The target is the TIGR03067 domain-containing protein from Planctomycetota.

Target sequence: MLTKTLWFGPLFCLALAQPANDDKAKKDLERMQGTWTMHVLEVDGKDLPADKIQGTLLIVKKDDYRTKVKDKLLPGFRIKLDPSKNPKTIDMIQTMPDGTEKTVKGIYTFENNTFKLARGLTAEQERPNQFATWPNTSYFVVTWKKKS

Starting binder sequence: MSEEEILYEFIEKIRKNPELRYKAIIAYAVISGQIADFDNPKSVDLELFKDVYEELKDDVEEVLKQ

Here is the predicted structure of the unmutated complex.
């Protein structure tokens, strides 16, 4: 007489207790959505001239991160965020023309209406630990500004 | 030579020379936004790499003359 089917009660409670990192990752991904203009691209310890970055857009839809240059939409990345790290981390996965997947490791931050990303240029590079580049290194730091 | 054969030959020159490899990794990422893996030439997007070839062809010729 005491056997009720209460098995769903504890499981239902556990299903509602999602990890805080999943919520933070969803919020950061939502904040990243939409169209951004390239404001700064730093490579090799130097900012590229404005005429080299003018008109470059970022389009983020769900986990798809793609740039558009002079009306050409380039092949994109699938992105995965981990805001539990300091700095917050981003993994950027690309399917290569031969069908293999490669991943570059990065970090990201938001400041007002900007989104800043530092990443390696090859899959073998270590994740950067700061938003800066140096001469003779193969890293990017890009600053995106929300298109308005 | 076909355009593809020209581009693959160019990639081969780049991968064999550390200075050229460094320049090409940066140029490919800046121009195309793509991950560089010149040790696997079939992973390179040749349509996007055409612009890298045009950017670097004189630099490659100059370095290889040394």
């Amino acid at each position: 007489m005491l056997t009720k089917t209460l098995w769903f009660g504890p499981l239902f409670c556990l299903a509602l207790a999602q990890p805080a990192n999943d919520d933070k990752a969803k919020k950061d991904l939502e904040r990243m959505q939409g169209t951004w203009t390239m404001h700064v691209l730093e490579v090799d310890g130097k900012d590229l001239p404005a005429d080299k970055i003018q008109g470059t857009l970022l389009i983020v839809k769900k986990d798809d991160y793609r740039t558009k240059v002079k009306d050409k939409l380039l092949p994109g990345f699938r992105i995965k965020l981990d805001p539990s790290k300091n700095p917050k981390t981003i993994d950027m996965i690309q399917t290569m023309p031969d069908g293999t997947e490669k991943t570059v490791k990065g970090i990201y931050t938001f400041e007002n209406n900007t989104f800043k990303l530092a990443r390696g240029l090859t899959a073998e590079q270590e994740r950067p630990n700061q938003f800066a580049t140096w001469p003779n290194t193969s890293y990017f730091v890009v600053t995106w500004k929300k298109k308005s | 030579m076909s355009e593809e054969e020209i581009l693959y030959e160019f990639i081969e020159k780049i991968r064999k020379n550390p200075e050229l490899r460094y320049k090409a990794i940066i140029a490919y990422a800046v121009i195309s936004g793509q991950i560089a893996d010149f040790d696997n030439p079939k992973s390179v997007d040749l349509e996007l790499f055409k612009d890298v070839y045009e950017e670097l062809k004189d630099d490659v010729e100059e370095v290889l003359k040394q």

Every structure and every binding effect described here comes from computation; none of these binders has been made or tested in a laboratory.

The first round takes the starting design as the template and makes one mutation, Ile31Met, near the end of the binder's helix 2. With Ile31Met applied, binding to the target is presumably much reduced, so the template stays as it is. Ile31 sits at the edge of the interface, only just reaching the target's Leu74, and Met31 does little more, brushing Val69 and Leu74. The clearer changes lie elsewhere: the binder's Tyr22 loses its contacts with the target's Thr137, and the binder's Ala29 no longer packs on Phe140. These losses may matter more than anything at position 31, but the contacts don't show why this swap would cause them.

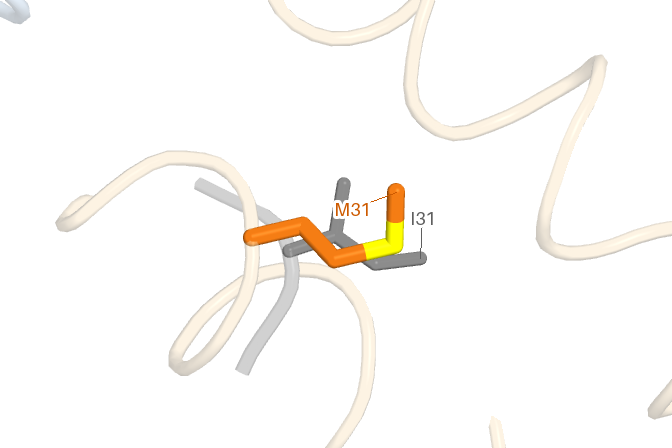
Close-up of Ile31Met, with the old side chain in gray and the new one in orange; no target residue, which would be blue, lies close enough to be drawn. The close-ups each come from a single predicted structure, whose polar contacts are dashed; the discussion ignores those that don't recur across predictions.

The second round tries Ile25Tyr, in the middle of helix 2. Predicted effect: Ile25Tyr in the binder — strengthens binding to the target. The mutation is kept, and the template now carries Tyr25. Both side chains pack on the same two target residues, Leu121 and Thr122. Tyrosine is larger and aromatic, and it also has a hydroxyl group, which probably suits a surface that is part greasy and part polar. Not every change is a gain: the binder's Gly33 picks up a backbone hydrogen bond to the target's Arg119, while Gln34 loses its hydrogen bond to Gln94 and Ile35 its packing on Phe77.

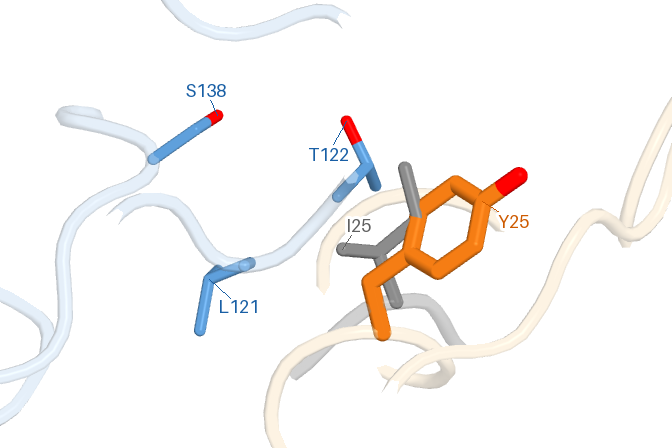
Close-up of Ile25Tyr, with the target's Leu121, Thr122 and Ser138.

The next round combines Val30Leu + Ile31Phe + Val44Phe, two positions in helix 2 and one in the loop that follows it. The trio is expected to weaken binding severely, and the template is unchanged. In the template, Val30 packs on the target's Leu41 and Leu48; Leu30 keeps only Leu41. Phe31 still does no more than graze Val69, Lys70 and Leu74, and Phe44 stays at the margin of Pro97, as Val44 did. Meanwhile the binder's Tyr22 loses its hydrogen bonds to the backbone of the target's Asn136 and Thr137. Larger greasy side chains seem to buy little at these places, though the round cannot say which of the three does the harm.

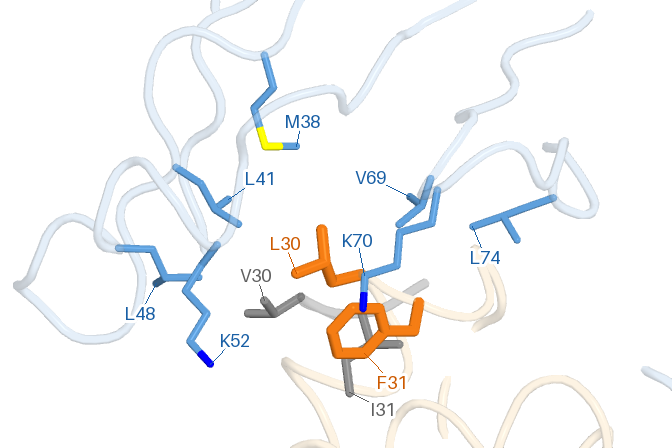
Close-up of Val30Leu and Ile31Phe, with the target's Met38, Leu41, Leu48, Lys52, Val69, Lys70 and Leu74.

Now Gly33Asn + Val44Tyr + Glu55Gln are tested together. With these three applied, binding to the target is presumably much reduced, and the template carries on without them. Gly33, in the loop just after helix 2, makes a backbone hydrogen bond to the target's Arg119; Val44 lies near Pro97; and Glu55, in helix 3, forms a salt bridge with the target's Lys52. The model gives no trustworthy placement for the mutant, so its contacts cannot be read. Glutamine has no charge to offer Lys52, and asparagine adds bulk where glycine has no side chain. Either could contribute, but the blame cannot be divided.

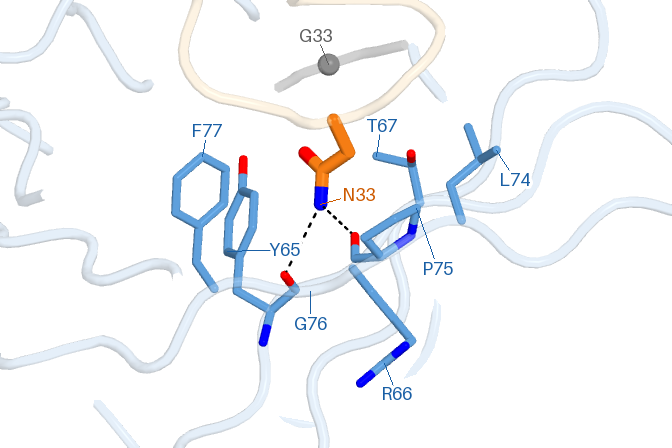
Close-up of Gly33Asn, with the target's Tyr65, Arg66, Thr67, Leu74, Pro75, Gly76 and Phe77.

The following round makes a single mutation in the same loop, Ile35His. Computed outcome: Ile35His in the binder — weakens binding to the target, and by a wide margin. The template keeps Ile35, whose backbone hydrogen-bonds to the target's Gln94 while its side chain packs on Met96, Lys102, Val104 and Thr122. With histidine the predicted complex is too uncertain to list contacts. The likely reason is polarity: histidine is a poorer match than isoleucine for a largely greasy pocket.

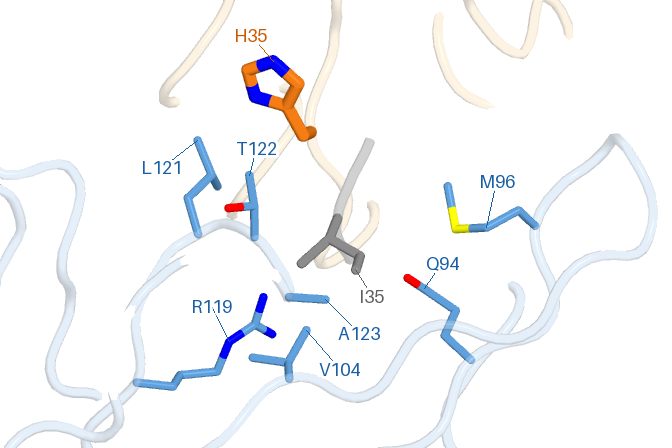
Close-up of Ile35His, with the target's Gln94, Met96, Val104, Arg119, Leu121, Thr122 and Ala123.

Attention returns to helix 2 with Tyr25Met. This mutation is expected to weaken binding strongly, and Tyr25 remains in the template. Tyr25 packs on the target's Leu121 and Thr122; what Met25 does instead is unclear, because the model does not settle on a reliable arrangement. Methionine is greasy enough for Leu121 but has neither an aromatic ring nor a hydroxyl group, which may be what this spot misses.

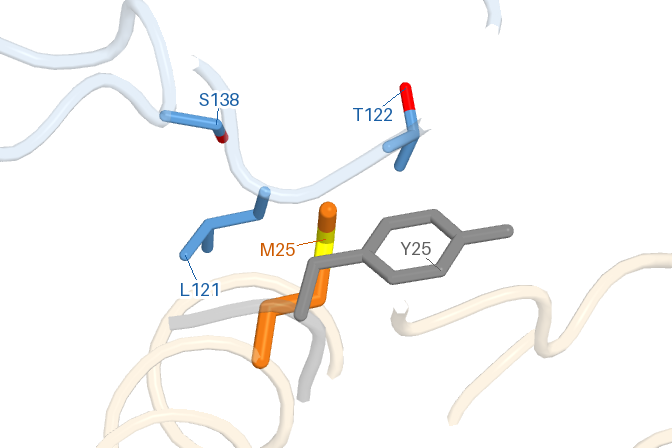
Close-up of Tyr25Met, with the target's Leu121, Thr122 and Ser138.

Another triple follows: Tyr22Ile + Ile35Leu + Lys42Arg. With these applied, binding to the target is presumably far weaker, and none is carried forward. Tyr22, in helix 2, hydrogen-bonds to the target's Asp44 and to the backbone of Asn136 and Thr137. Ile22 still packs on Asn136 and Thr137, but its side chain cannot form hydrogen bonds. The whole binder also sits differently: Leu35 now packs on the target's Leu41 and Phe140 rather than in the old pocket, and Arg42 holds no lasting contact. Losing the polar side of Tyr22 is a plausible part of the problem, but the three mutations are not separated.

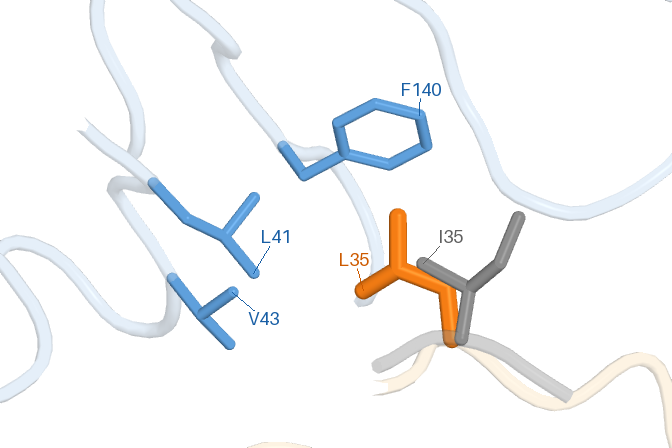
Close-up of Ile35Leu, with the earlier binder laid onto the new pose and the target's Leu41, Val43 and Phe140.

Lys42Tyr comes next, alone, in the loop between helices 2 and 3. Modelled effect: Lys42Tyr in the binder — weakens binding to the target markedly. The template keeps Lys42, which lies only at the fringe of the target's Pro97 and Asp98. Tyr42 actually gains contact here, packing on Pro97, but the binder as a whole takes up a different pose. A better local contact thus comes with a worse prediction overall, and the contacts do not explain why the pose moves.

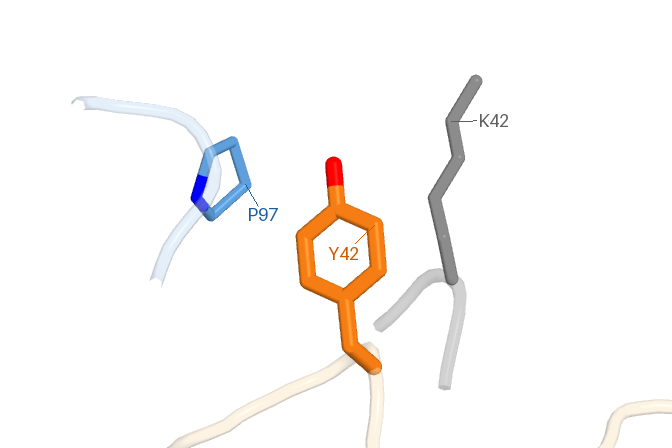
Close-up of Lys42Tyr, with the earlier binder laid onto the new pose and the target's Pro97.

The next round shortens a side chain in helix 3 with Leu48Ala. The mutation is expected to weaken binding by a large amount, so Leu48 stays in the template. Leu48 packs on the target's Leu74, while Ala48 has no durable contact at all. Alanine is probably too small to fill the space. The binder's Tyr22 also loses its hydrogen bonds to the backbone of Asn136 and Thr137, although Ile35 gains packing on Phe77.

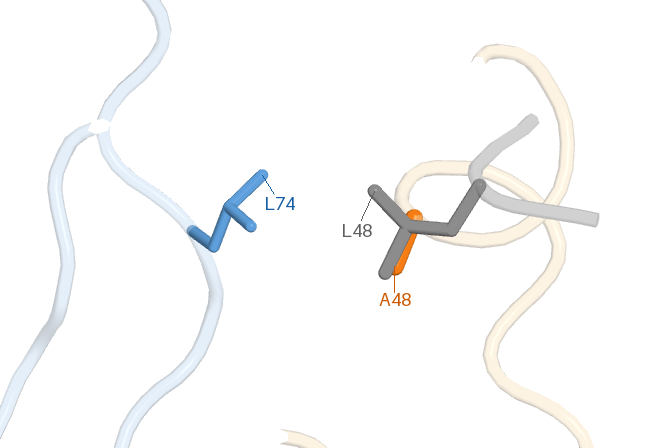
Close-up of Leu48Ala, with the target's Leu74.

Three mutations are then made at once: Lys13Leu + Tyr22His + Ile31Lys. With them applied, binding to the target is presumably maintained, at about the template's level; with no clear gain, the template is left as it was. Position 13, in helix 1, has no settled contact with the target before or after. His22 keeps the hydrogen bond to the target's Asp44 and packs on Asp44 and Asn136, but gives up Thr137 and the backbone hydrogen bonds. Lys31 stays at the margin of Val69 and Leu74. Histidine can still hydrogen-bond to Asp44, which may soften the loss of tyrosine, though opposing effects among the three could be hidden in this result.

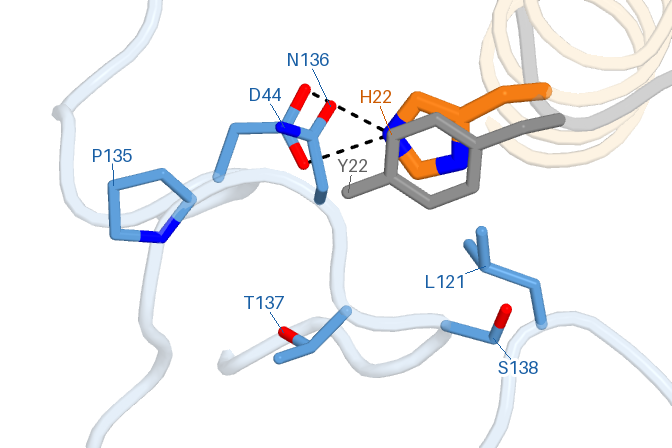
Close-up of Tyr22His, with the target's Asp44, Leu121, Pro135, Asn136, Thr137 and Ser138.

Gly33Ala now tests the loop glycine by itself. Predicted change: Gly33Ala in the binder — weakens binding to the target heavily. Gly33 is retained, with its backbone hydrogen bond to the target's Arg119. No dependable pose emerges for Ala33. Alanine adds only a methyl group, so the drop suggests that this position has little tolerance for any side chain.

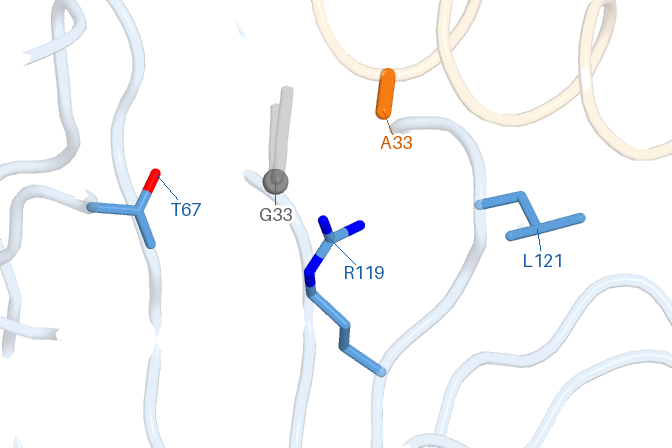
Close-up of Gly33Ala, with the variant laid onto the earlier design's pose and the target's Thr67, Arg119 and Leu121.

Further along the loop, the round tries Asp45Leu. This mutation is expected to weaken binding greatly, and Asp45 stays. Asp45 lies close to the target's Pro75 and Pro97 without gripping either. Leucine might look like a good partner for two prolines, yet the model cannot place the mutant with any certainty. The template's slight contacts here do not account for so large a drop.

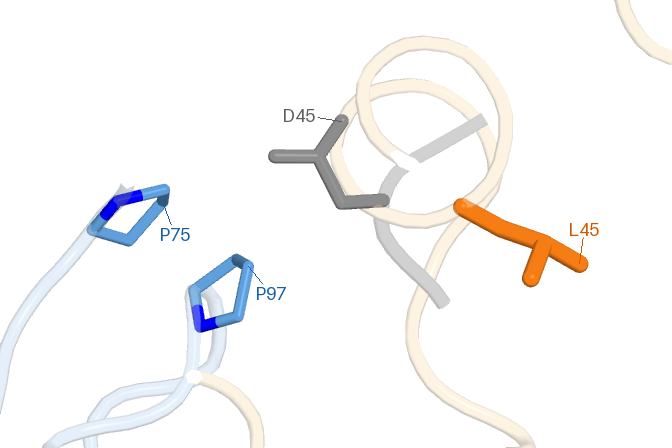
Close-up of Asp45Leu, with the target's Pro75 and Pro97.

Position 35 comes up again with Ile35Val. With Ile35Val applied, binding to the target is presumably enhanced, and the template now carries Val35 alongside Tyr25. Val35 keeps the backbone hydrogen bond to the target's Gln94 and the packing on Val104 and Thr122, while giving up Met96 and Lys102. Fewer contacts with a better prediction may mean that the slightly smaller side chain fits with less crowding. One less welcome change is that the binder's Asp37 now lies close to the target's Glu124, which has the same charge.

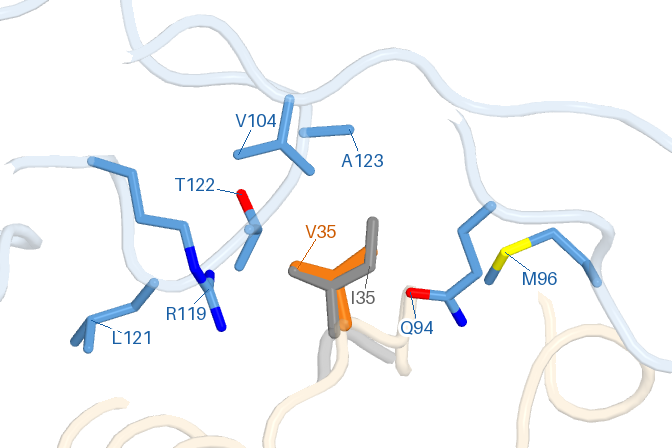
Close-up of Ile35Val, with the target's Gln94, Met96, Val104, Arg119, Leu121, Thr122 and Ala123.

The next round joins Ile26Lys + Ile31Ser in helix 2 with Gln34Leu in the loop. Computed effect: this trio in the binder — strengthens binding to the target. All three enter the template. Ile26 packs on the target's Val43; Lys26 does so too, adds Leu121, and forms a salt bridge with Asp44. Ser31 stays at the edge near Val69 and Leu74. Leu34 keeps Gln34's packing on Pro75, Gly76 and Gln94 and adds Phe77, a natural partner for a greasy side chain. Asp37 also moves out of its uneasy closeness to Glu124. Each change is plausible, but the gain belongs to the group.

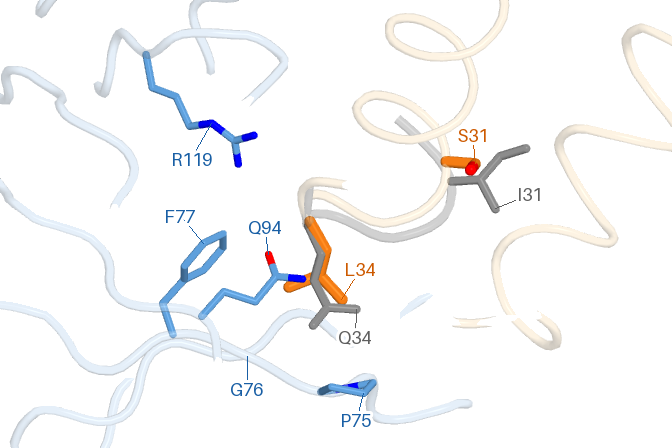
Close-up of Gln34Leu and Ile31Ser, with the target's Pro75, Gly76, Phe77, Gln94 and Arg119.

One member of that group is now reversed, with Lys26Ile. The mutation is expected to leave binding about as it is, so the template keeps Lys26. Ile26 loses the salt bridge with the target's Asp44 and the packing on Leu121, but still packs on Val43. The binder's Tyr22 regains a hydrogen bond to the backbone of Asn136, which may offset part of the loss. The salt bridge therefore seems to add little on its own, and the previous gain more likely rests on Ser31, Leu34 or both.

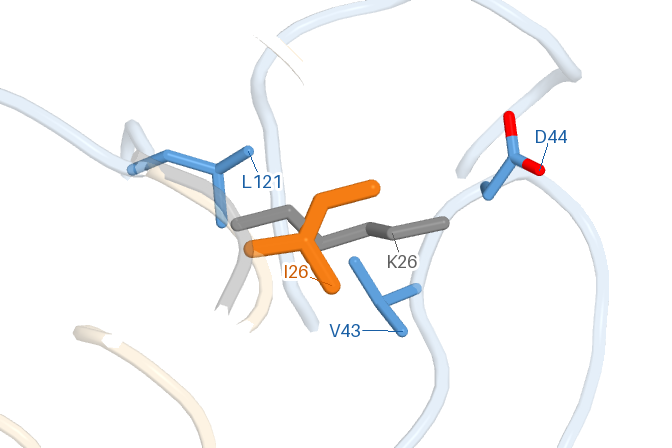
Close-up of Lys26Ile, with the target's Val43, Asp44 and Leu121.

The round after that changes three loop positions, Leu34Val + Lys42Arg + Asp45Ser. With these applied, binding to the target is presumably much reduced, and the template stands. Leu34 packs on the target's Pro75, Gly76, Phe77 and Gln94, whereas Val34 merely skims Thr67 and Leu74. Arg42 keeps only a faint touch on Pro97, and Ser45 trades Asp45's packing on Pro97 for a marginal approach to Leu74. Valine may be too short to hold Leu34's place, but the other two mutations could share the blame.

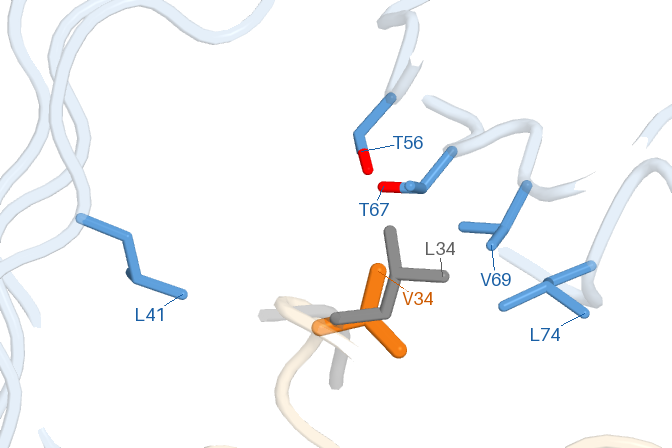
Close-up of Leu34Val, with the earlier binder laid onto the new pose and the target's Leu41, Thr56, Thr67, Val69 and Leu74.

The best design overall is therefore the template from the round that added Lys26, Ser31 and Leu34. It differs from the start by Ile25Tyr + Ile26Lys + Ile31Ser + Gln34Leu + Ile35Val, and its binding is predicted to be far better than the starting design's.

Final binder sequence: MSEEEILYEFIEKIRKNPELRYKAYKAYAVSSGLVADFDNPKSVDLELFKDVYEELKDDVEEVLKQ

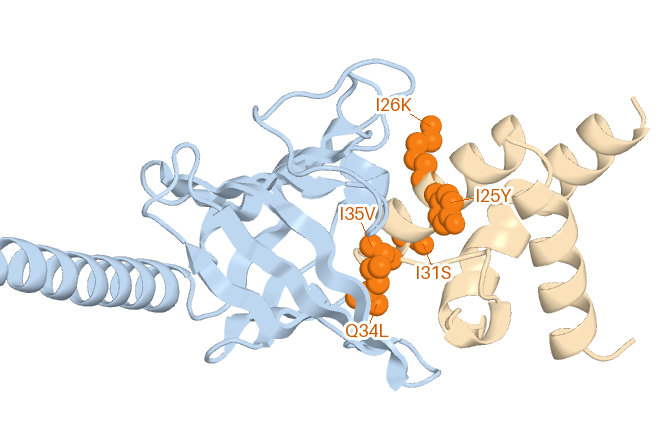
The whole final complex, with the target in pale blue, the binder in pale orange, and the side chains that differ from the start shown as orange spheres.

What does this target want from a binder? The predictions favor a helix 2 that presents a mixed face, followed by a loop that fits closely. At position 25, tyrosine is preferred over both isoleucine and methionine against the target's Leu121 and Thr122, each in a single-mutation comparison. At position 22, a side chain that can hydrogen-bond to Asp44 looks useful: tyrosine does this and also reaches Asn136 and Thr137, histidine is tolerated in a group, and isoleucine appears only in a group that fares badly. Position 26 accepts lysine or isoleucine about equally.

In the loop, position 33 should stay glycine, since even alanine is predicted to be costly. Position 35 calls for a compact, greasy side chain: valine is favored over isoleucine, and histidine does poorly. Leucine at position 34 suits the greasy patch around Pro75 and Phe77, although the evidence comes only from grouped mutations. In helix 3, position 48 needs the size of leucine to reach Leu74. The final model also shows Asp37 in a salt bridge with the target's Lys102 and Asn40 hydrogen-bonded to Asp98; neither was varied, so their importance is untested.

The predictions also advise against adding bulk or grease at the edges. Methionine at position 31 is unfavorable, while serine and lysine are tolerated there within groups. Tyrosine at position 42 and leucine at position 45 both score as serious losses despite offering plausible partners for nearby prolines. A new local contact is worth little if the rest of the binder has to shift to make it.